# Side-chain swaps in a minibinder against jujube Polyubiquitin-B-like

The target was Polyubiquitin-B-like from Ziziphus jujuba, or possibly one domain of it.

Target sequence: MAASIIKLWITGSKIPFEVDAIGPMTFQQVKEKIRNAVNVEPERQNLYYNEVKMQDEHQVRQCVLDFFGYIELRVTPLPENAKVTVLCKARNRDVEAISIRETDTVESLRSKLSMTWGIPMEKIVLHRCGSHMEDDFPLSDYYVCEGAQVNVSITPSSPR

Starting minibinder, 81 residues: DEEADRRFARLEEGFRARYAALQERLERLLARAGDGDEEIRRAIAEVERQMEEVLAGFAKVFRTYMKERHERRHLAARRQQ

The predicted pose of the binder on its target:
């Protein structure tokens, strides 16, 4: 007898996404699926359903009684001033490892790439997990954590 | 804002109703799928495809709404600085 899929819709960021679960699955196992999707270590993950924090050893069916549910992910911040290595990949370039804080803005990462590659900032467009990254938001809103890959597009200059 | 939240709730209600109806249809077809009837197998595949389409459609709605809601929360936080 096959267990029915429960769709868990992960909220709390600029990149909402889905995880497929089954009733017997524990929230620790859900955290491992989240790690595979967005690179956040399970130890930093805090999962909330209806504002109640989920316990790792509890099963999805103990809380989510429908074929889907909304799970808010709250990521424990790193210590102040801690830096992570972000892997920035543009077409036809080797991966560039950038040291930066998760609390720095997307604009800060674009600026570092601009200086490193000698390319004007206006030509640099960043994506994380397929989503365009907006300057005003912290990198943490896009799950840019240790070892995260950021895809870089370089656009032609605008005509004058 | 409150209007965006109400619109999302209506879209979610519609999604829930459509998906539940497809689940019921699938269950009825599976109850008949014991003798290798090719038409029943094709009908099962079609319902499963429709369920995937409904999920994909709502996933776009969900991602757009949640992203916008998160952005509103960030703008409110910035005003307090």

The target's site combined a strand surface (W9, T11, E18, F68, Y70) with loops bearing G12 to K14, P16, D66, F67 and E134 to P138. The binder's first helix lay against target F67, F68 and Y70, while its second ran from target K7 and W9 toward F137.

All structures and outcomes here were computed, and none was tested by experiment. Each candidate was made from, and compared with, the best design so far, called the template.

## 1. L55→A + F62→Y

The model suggested that L55→A + F62→Y left affinity far lower than before. Binder L55 had touched target K7, and F62 had nestled among target W9, T11, P16 and Y70. The candidate could not be placed reliably. Shortening the leucine or adding a hydroxyl in a largely nonpolar spot could each have been responsible.

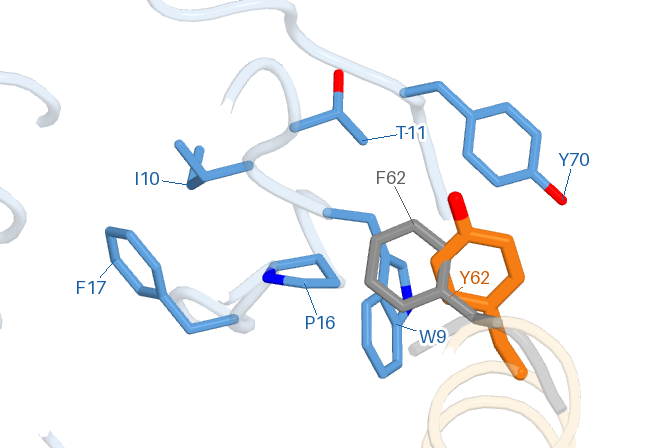
F62→Y beside target W9, I10, T11, P16, F17 and Y70, with the old side chain gray, the new one orange and target residues blue. Each close-up shows one of several predicted models, with close polar atoms joined by dashes; the description keeps to bonds found in a majority of the models.

## 2. K67→H

With K67→H in place, predicted binding was much weaker than for the template. Binder K67 had lain along target K14 and P16, and the candidate had no dependable pose. A short, rigid ring probably could not follow that surface as lysine's flexible chain did.

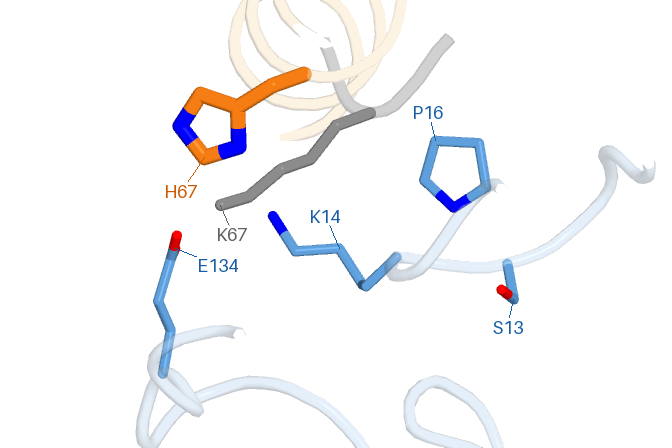
K67→H beside target S13, K14, P16 and E134.

## 3. E12→A

The E12→A swap seemed to hurt predicted binding badly. Binder E12 had rested against target F68 and Y70 and hydrogen-bonded to the latter. No trustworthy complex emerged with alanine, whose methyl group may have been too small to cover the edge of this aromatic patch.

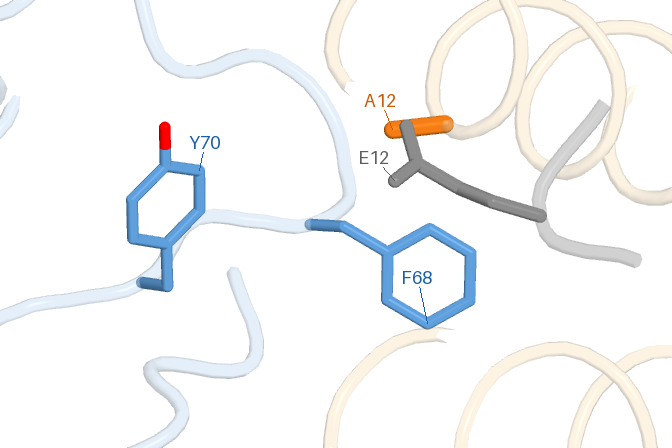
E12→A beside target F68 and Y70.

## 4. Y19→E + F58→I + E71→Y

Modelling put affinity far lower after Y19→E + F58→I + E71→Y. Binder Y19 had touched target F67, F58 had met target W9, and E71 had formed a salt bridge with target K14. The swaps removed aromatic rings and an ion pair together, so the uncertain pose that followed could not be traced to any one of them.

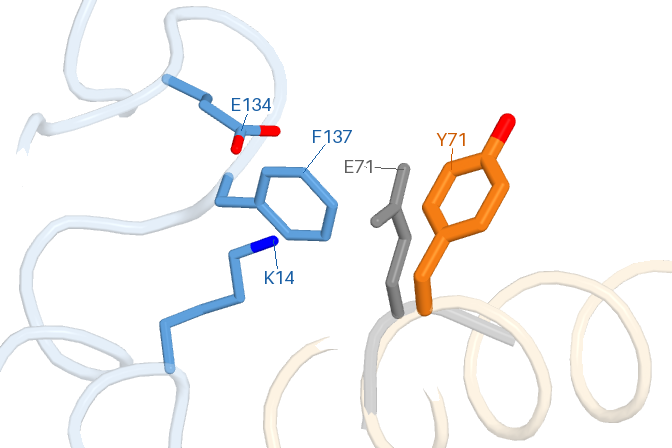
E71→Y laid onto the earlier design's pose, near target K14, E134 and F137.

## 5. K67→Y

With K67→Y, computed binding fell far below the template's. The model found no convincing arrangement to replace lysine's contacts with target K14 and P16. As with histidine, a ring seemed a poor substitute for a slender, positive side chain near target E134.

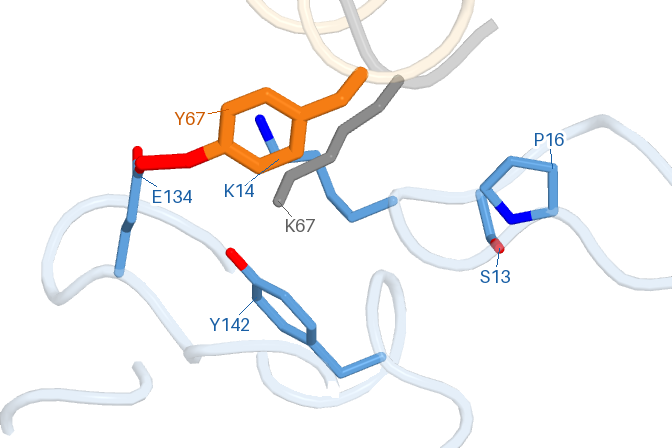
K67→Y beside target S13, K14, P16, E134 and Y142.

## 6. E12→N + Y19→I + K67→E

The combination E12→N + Y19→I + K67→E appeared very damaging to predicted binding, and its pose was unresolved. It shortened the side chain facing target Y70, took a ring away from target F67 and reversed a charge near target E134. Binder positions 12 and 67 had each proved sensitive alone, but their shares here were unknown.

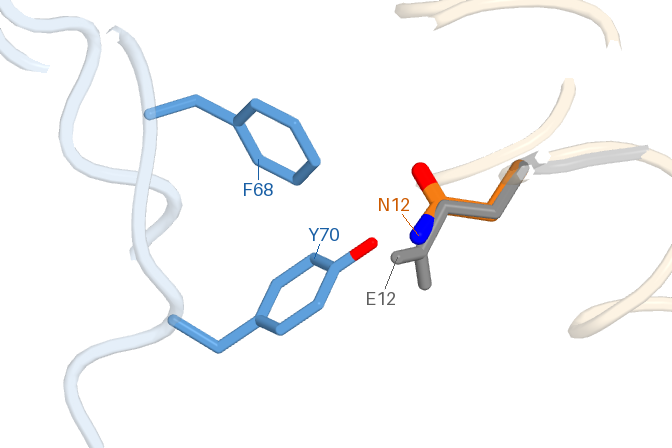
E12→N laid onto the earlier design's pose, near target F68 and Y70.

## 7. R16→Q + Q23→E + F62→Y

The model suggested that R16→Q + Q23→E + F62→Y lowered affinity sharply. Binder R16 had leaned on target F67 and F68 and formed a salt bridge with target D66, which neutral glutamine could not keep. Binder Q23 had only grazed target F67. No reliable pose resulted, as in the earlier candidate containing F62→Y, though that swap was never tested alone.

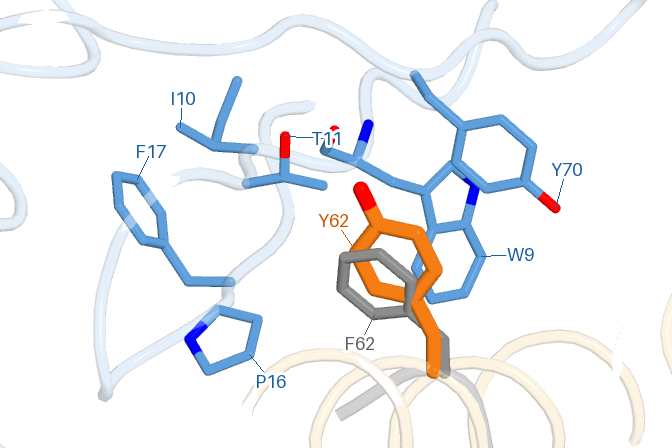
F62→Y laid onto the earlier design's pose, near target W9, I10, T11, P16, F17 and Y70.

## 8. Q23→R + M66→Y

With Q23→R + M66→Y in place, predicted binding was much stronger than for the template. Binder R23 settled against target F67 and hydrogen-bonded to target S4. Binder Y66 kept methionine's neighbors, target T11, P16 and Y70, perhaps filling the space more fully. Elsewhere, binder F62 reached target F17, and R73 paired with target E72. Neither swap could be credited separately, and both entered the template.

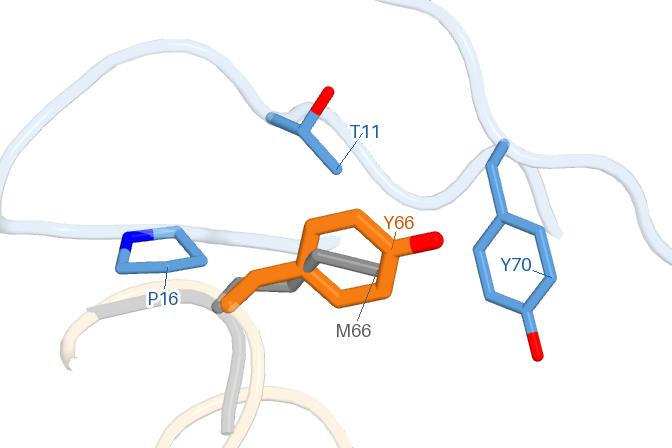
M66→Y beside target T11, P16 and Y70.

## 9. H74→Y

The H74→Y swap seemed to help predicted binding. In the template, binder H74 had touched only target F137, whereas tyrosine covered P138 too, plausibly because a larger ring suited these nonpolar neighbors. Binder H70 gained a hydrogen bond to the backbone of target G12, while the salt bridge from binder R73 to target E72 disappeared. The swap was carried forward.

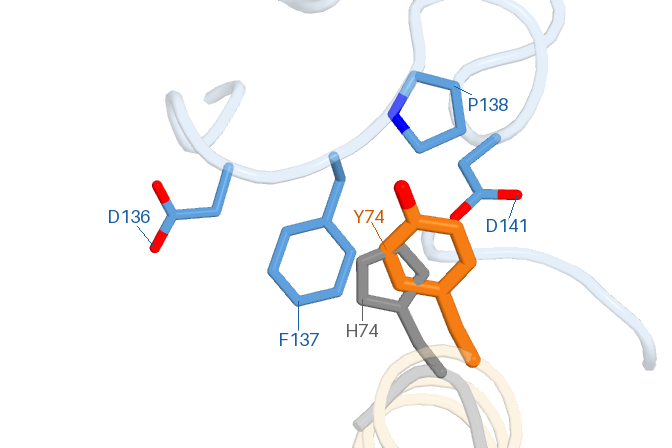
H74→Y beside target D136, F137, P138 and D141.

## 10. E2→D

According to the model, E2→D left affinity about where it was. Neither residue made lasting contact with the target, and the charge stayed the same. The template kept E2.

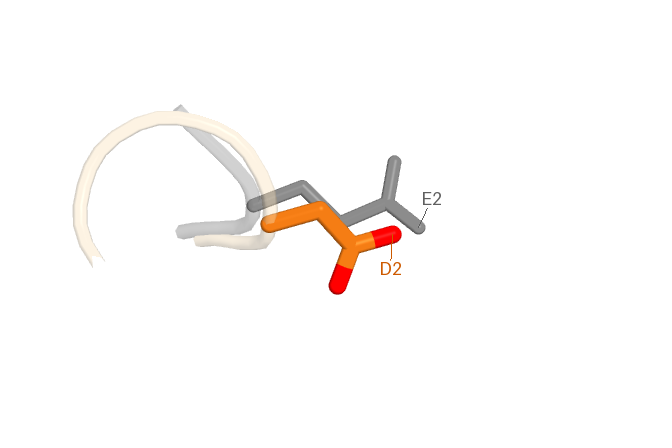
E2→D, with no target residue close enough to be drawn.

## 11. E12→R

With E12→R, expected binding was about the same as for the template. Arginine retained contact with target F68 but lost both the contact and the hydrogen bond with target Y70. Binder Y19, L55 and F58 gained contact with target F68, while F8 and F62 left target Y70 and F15 left target F67.

The hydrogen bond was therefore dispensable in this template. Given the alanine result on the starting design, length may have mattered more than charge. The swap was not kept.

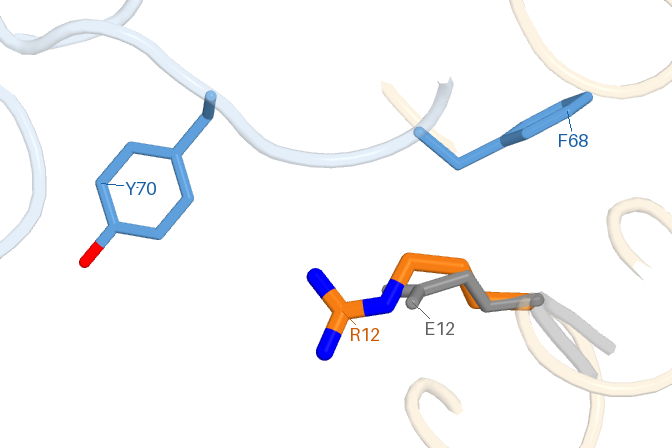
E12→R beside target F68 and Y70.

## 12. R63→K + K67→H + E71→V

Together, R63→K + K67→H + E71→V seemed to hurt predicted binding severely. The template had salt bridges from binder R63 to target E18, K67 to target E134, and E71 to target K14, and all were lost. Binder K63 moved to target W9, H67 hydrogen-bonded to target K14, and V71 kept only target F137. New hydrogen bonds from binder Y66 to the backbone of target G12 and S13 evidently did not compensate, although the swaps could not be weighed individually.

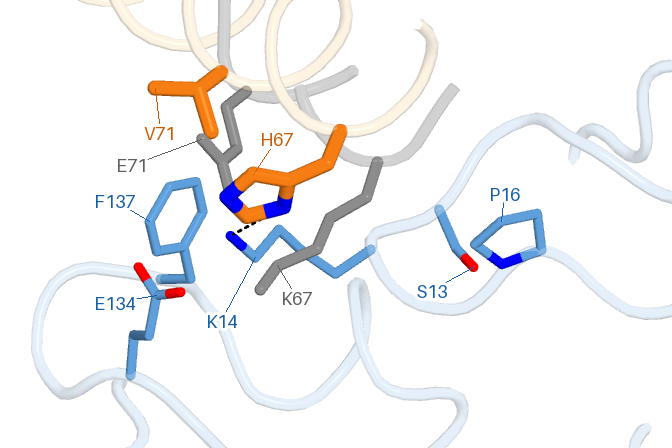
K67→H and E71→V beside target S13, K14, P16, E134 and F137.

## 13. E27→R

The model suggested that E27→R left affinity essentially unchanged. Binder position 27 had no persistent target contact before or after, which probably explained why even a charge reversal passed unnoticed. The template stayed as it was.

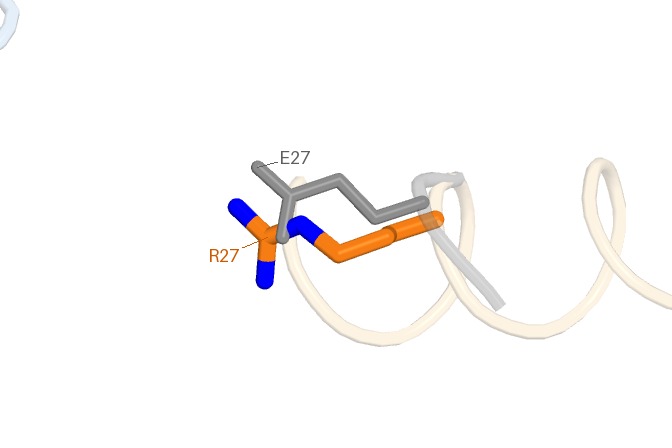
E27→R, with no target residue near enough to be drawn.

## 14. F15→A + A21→V + E27→R

With F15→A + A21→V + E27→R in place, computed binding was stronger than for the template. Binder F15 had touched target W9, F67 and F68, but alanine made no lasting contact, nor did positions 21 and 27. Binder L55 and F58 now reached target F68 as E12 left it, and R23 hydrogen-bonded to the backbone of target I5.

Removing the ring may have let the helices settle differently around target F68. That remained an inference, since only E27→R had been tried alone, with little effect. All three swaps were carried forward.

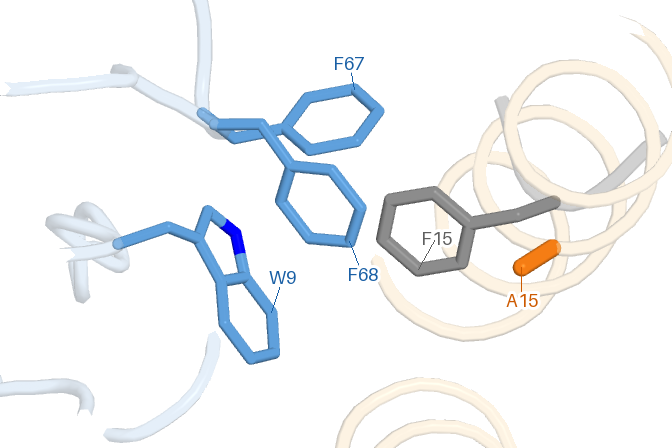
F15→A beside target W9, F67 and F68.

## 15. R63→H + Y66→R

The R63→H + Y66→R pair appeared to harm predicted binding greatly, leaving no credible pose. Histidine was unlikely to preserve binder R63's salt bridge with target E18, and arginine put a charge where Y66 had fitted among target T11, P16 and Y70. Either could have accounted for the drop.

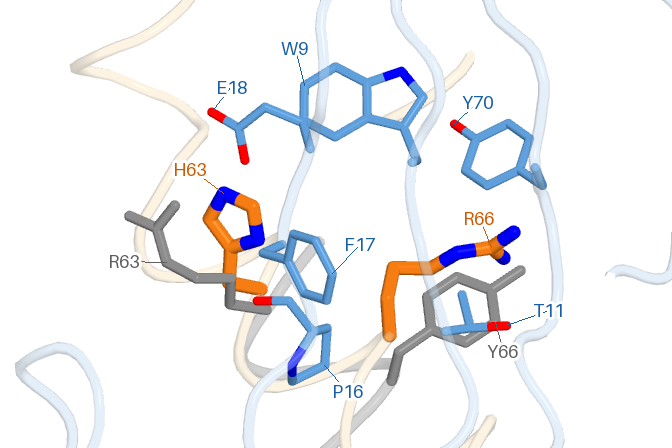
Y66→R and R63→H laid onto the earlier design's pose, near target W9, T11, P16, F17, E18 and Y70.

## 16. K67→W + H70→D + R73→Y

Modelled affinity after K67→W + H70→D + R73→Y was far lower than before, and the binder's placement was uncertain. Binder H70 had sat against target G12 to K14 and hydrogen-bonded to target D141, which aspartate would probably repel. Tryptophan removed K67's salt bridge with target E134, while binder R73 had only brushed target E72. The first two swaps were the likelier causes, though none was isolated.

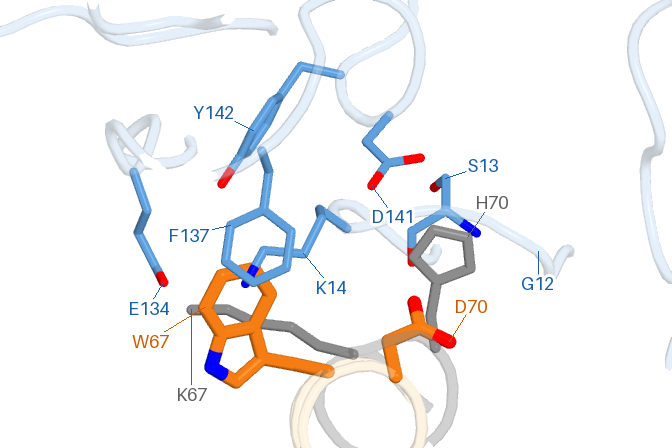
H70→D and K67→W laid onto the earlier design's pose, near target G12, S13, K14, E134, F137, D141 and Y142.

## 17. E71→F

With E71→F, predicted binding was far weaker than for the template. Binder E71 had touched target F137 and formed a salt bridge with target K14, despite the like charge of target E134 nearby. The pose shifted, putting phenylalanine against target T11 and Y70, and binder R23 lost its hold on target I5 and F67. The ion pair may have helped keep the helix in register, consistent with the poor candidates containing tyrosine or valine here.

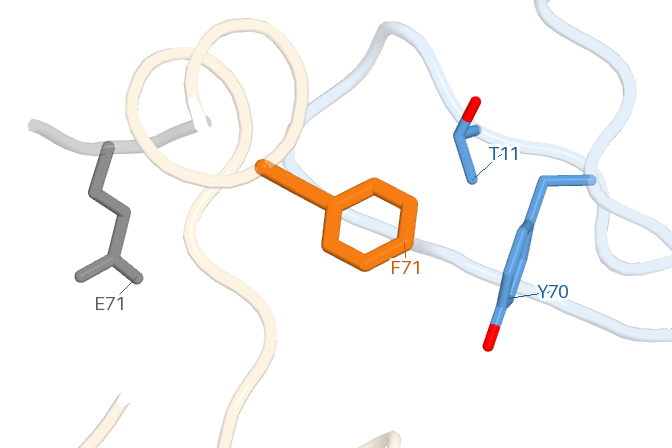
E71→F with the old binder laid onto the new pose, near target T11 and Y70.

## What this target wants from a binder

The best design was candidate 14, carrying F15→A + A21→V + Q23→R + E27→R + M66→Y + H74→Y. Its predicted binding was far better than the starting design's, and its interface was modelled with confidence.

Final sequence: DEEADRRFARLEEGARARYAVLRERLRRLLARAGDGDEEIRRAIAEVERQMEEVLAGFAKVFRTYYKERHERRYLAARRQQ

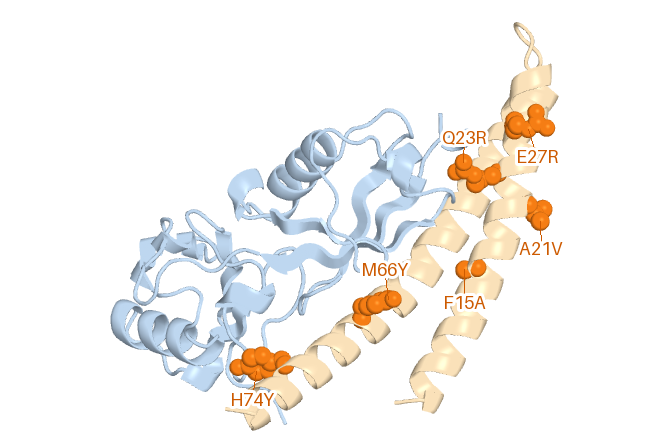
The whole final complex, with the target pale blue, the binder pale orange and side chains that differ from the start as orange spheres.

The predictions favored a nonpolar and aromatic center, with binder L55, F58, F62 and Y66 covering target W9, T11, P16, F68 and Y70. Binder Y19 and Y74 added rings against target F67 and F137, respectively. The first helix did best with a long side chain at 12, alanine at 15 and arginine at 23 reaching the backbone of target A3 and I5, though the last two arrived with other swaps.

Around that center, the models favored keeping the polar pairs: binder R16 with target D66, R63 with target E18, K67 with target E134, H70 with target D141, and E71 with target K14. The clearest things to avoid, from single swaps, were rings at binder positions 67 and 71 and alanine at 12. Evidence against a hydroxyl at 62 or a charge at 66 came only from combinations, while swaps at 2 and 27 made little predicted difference.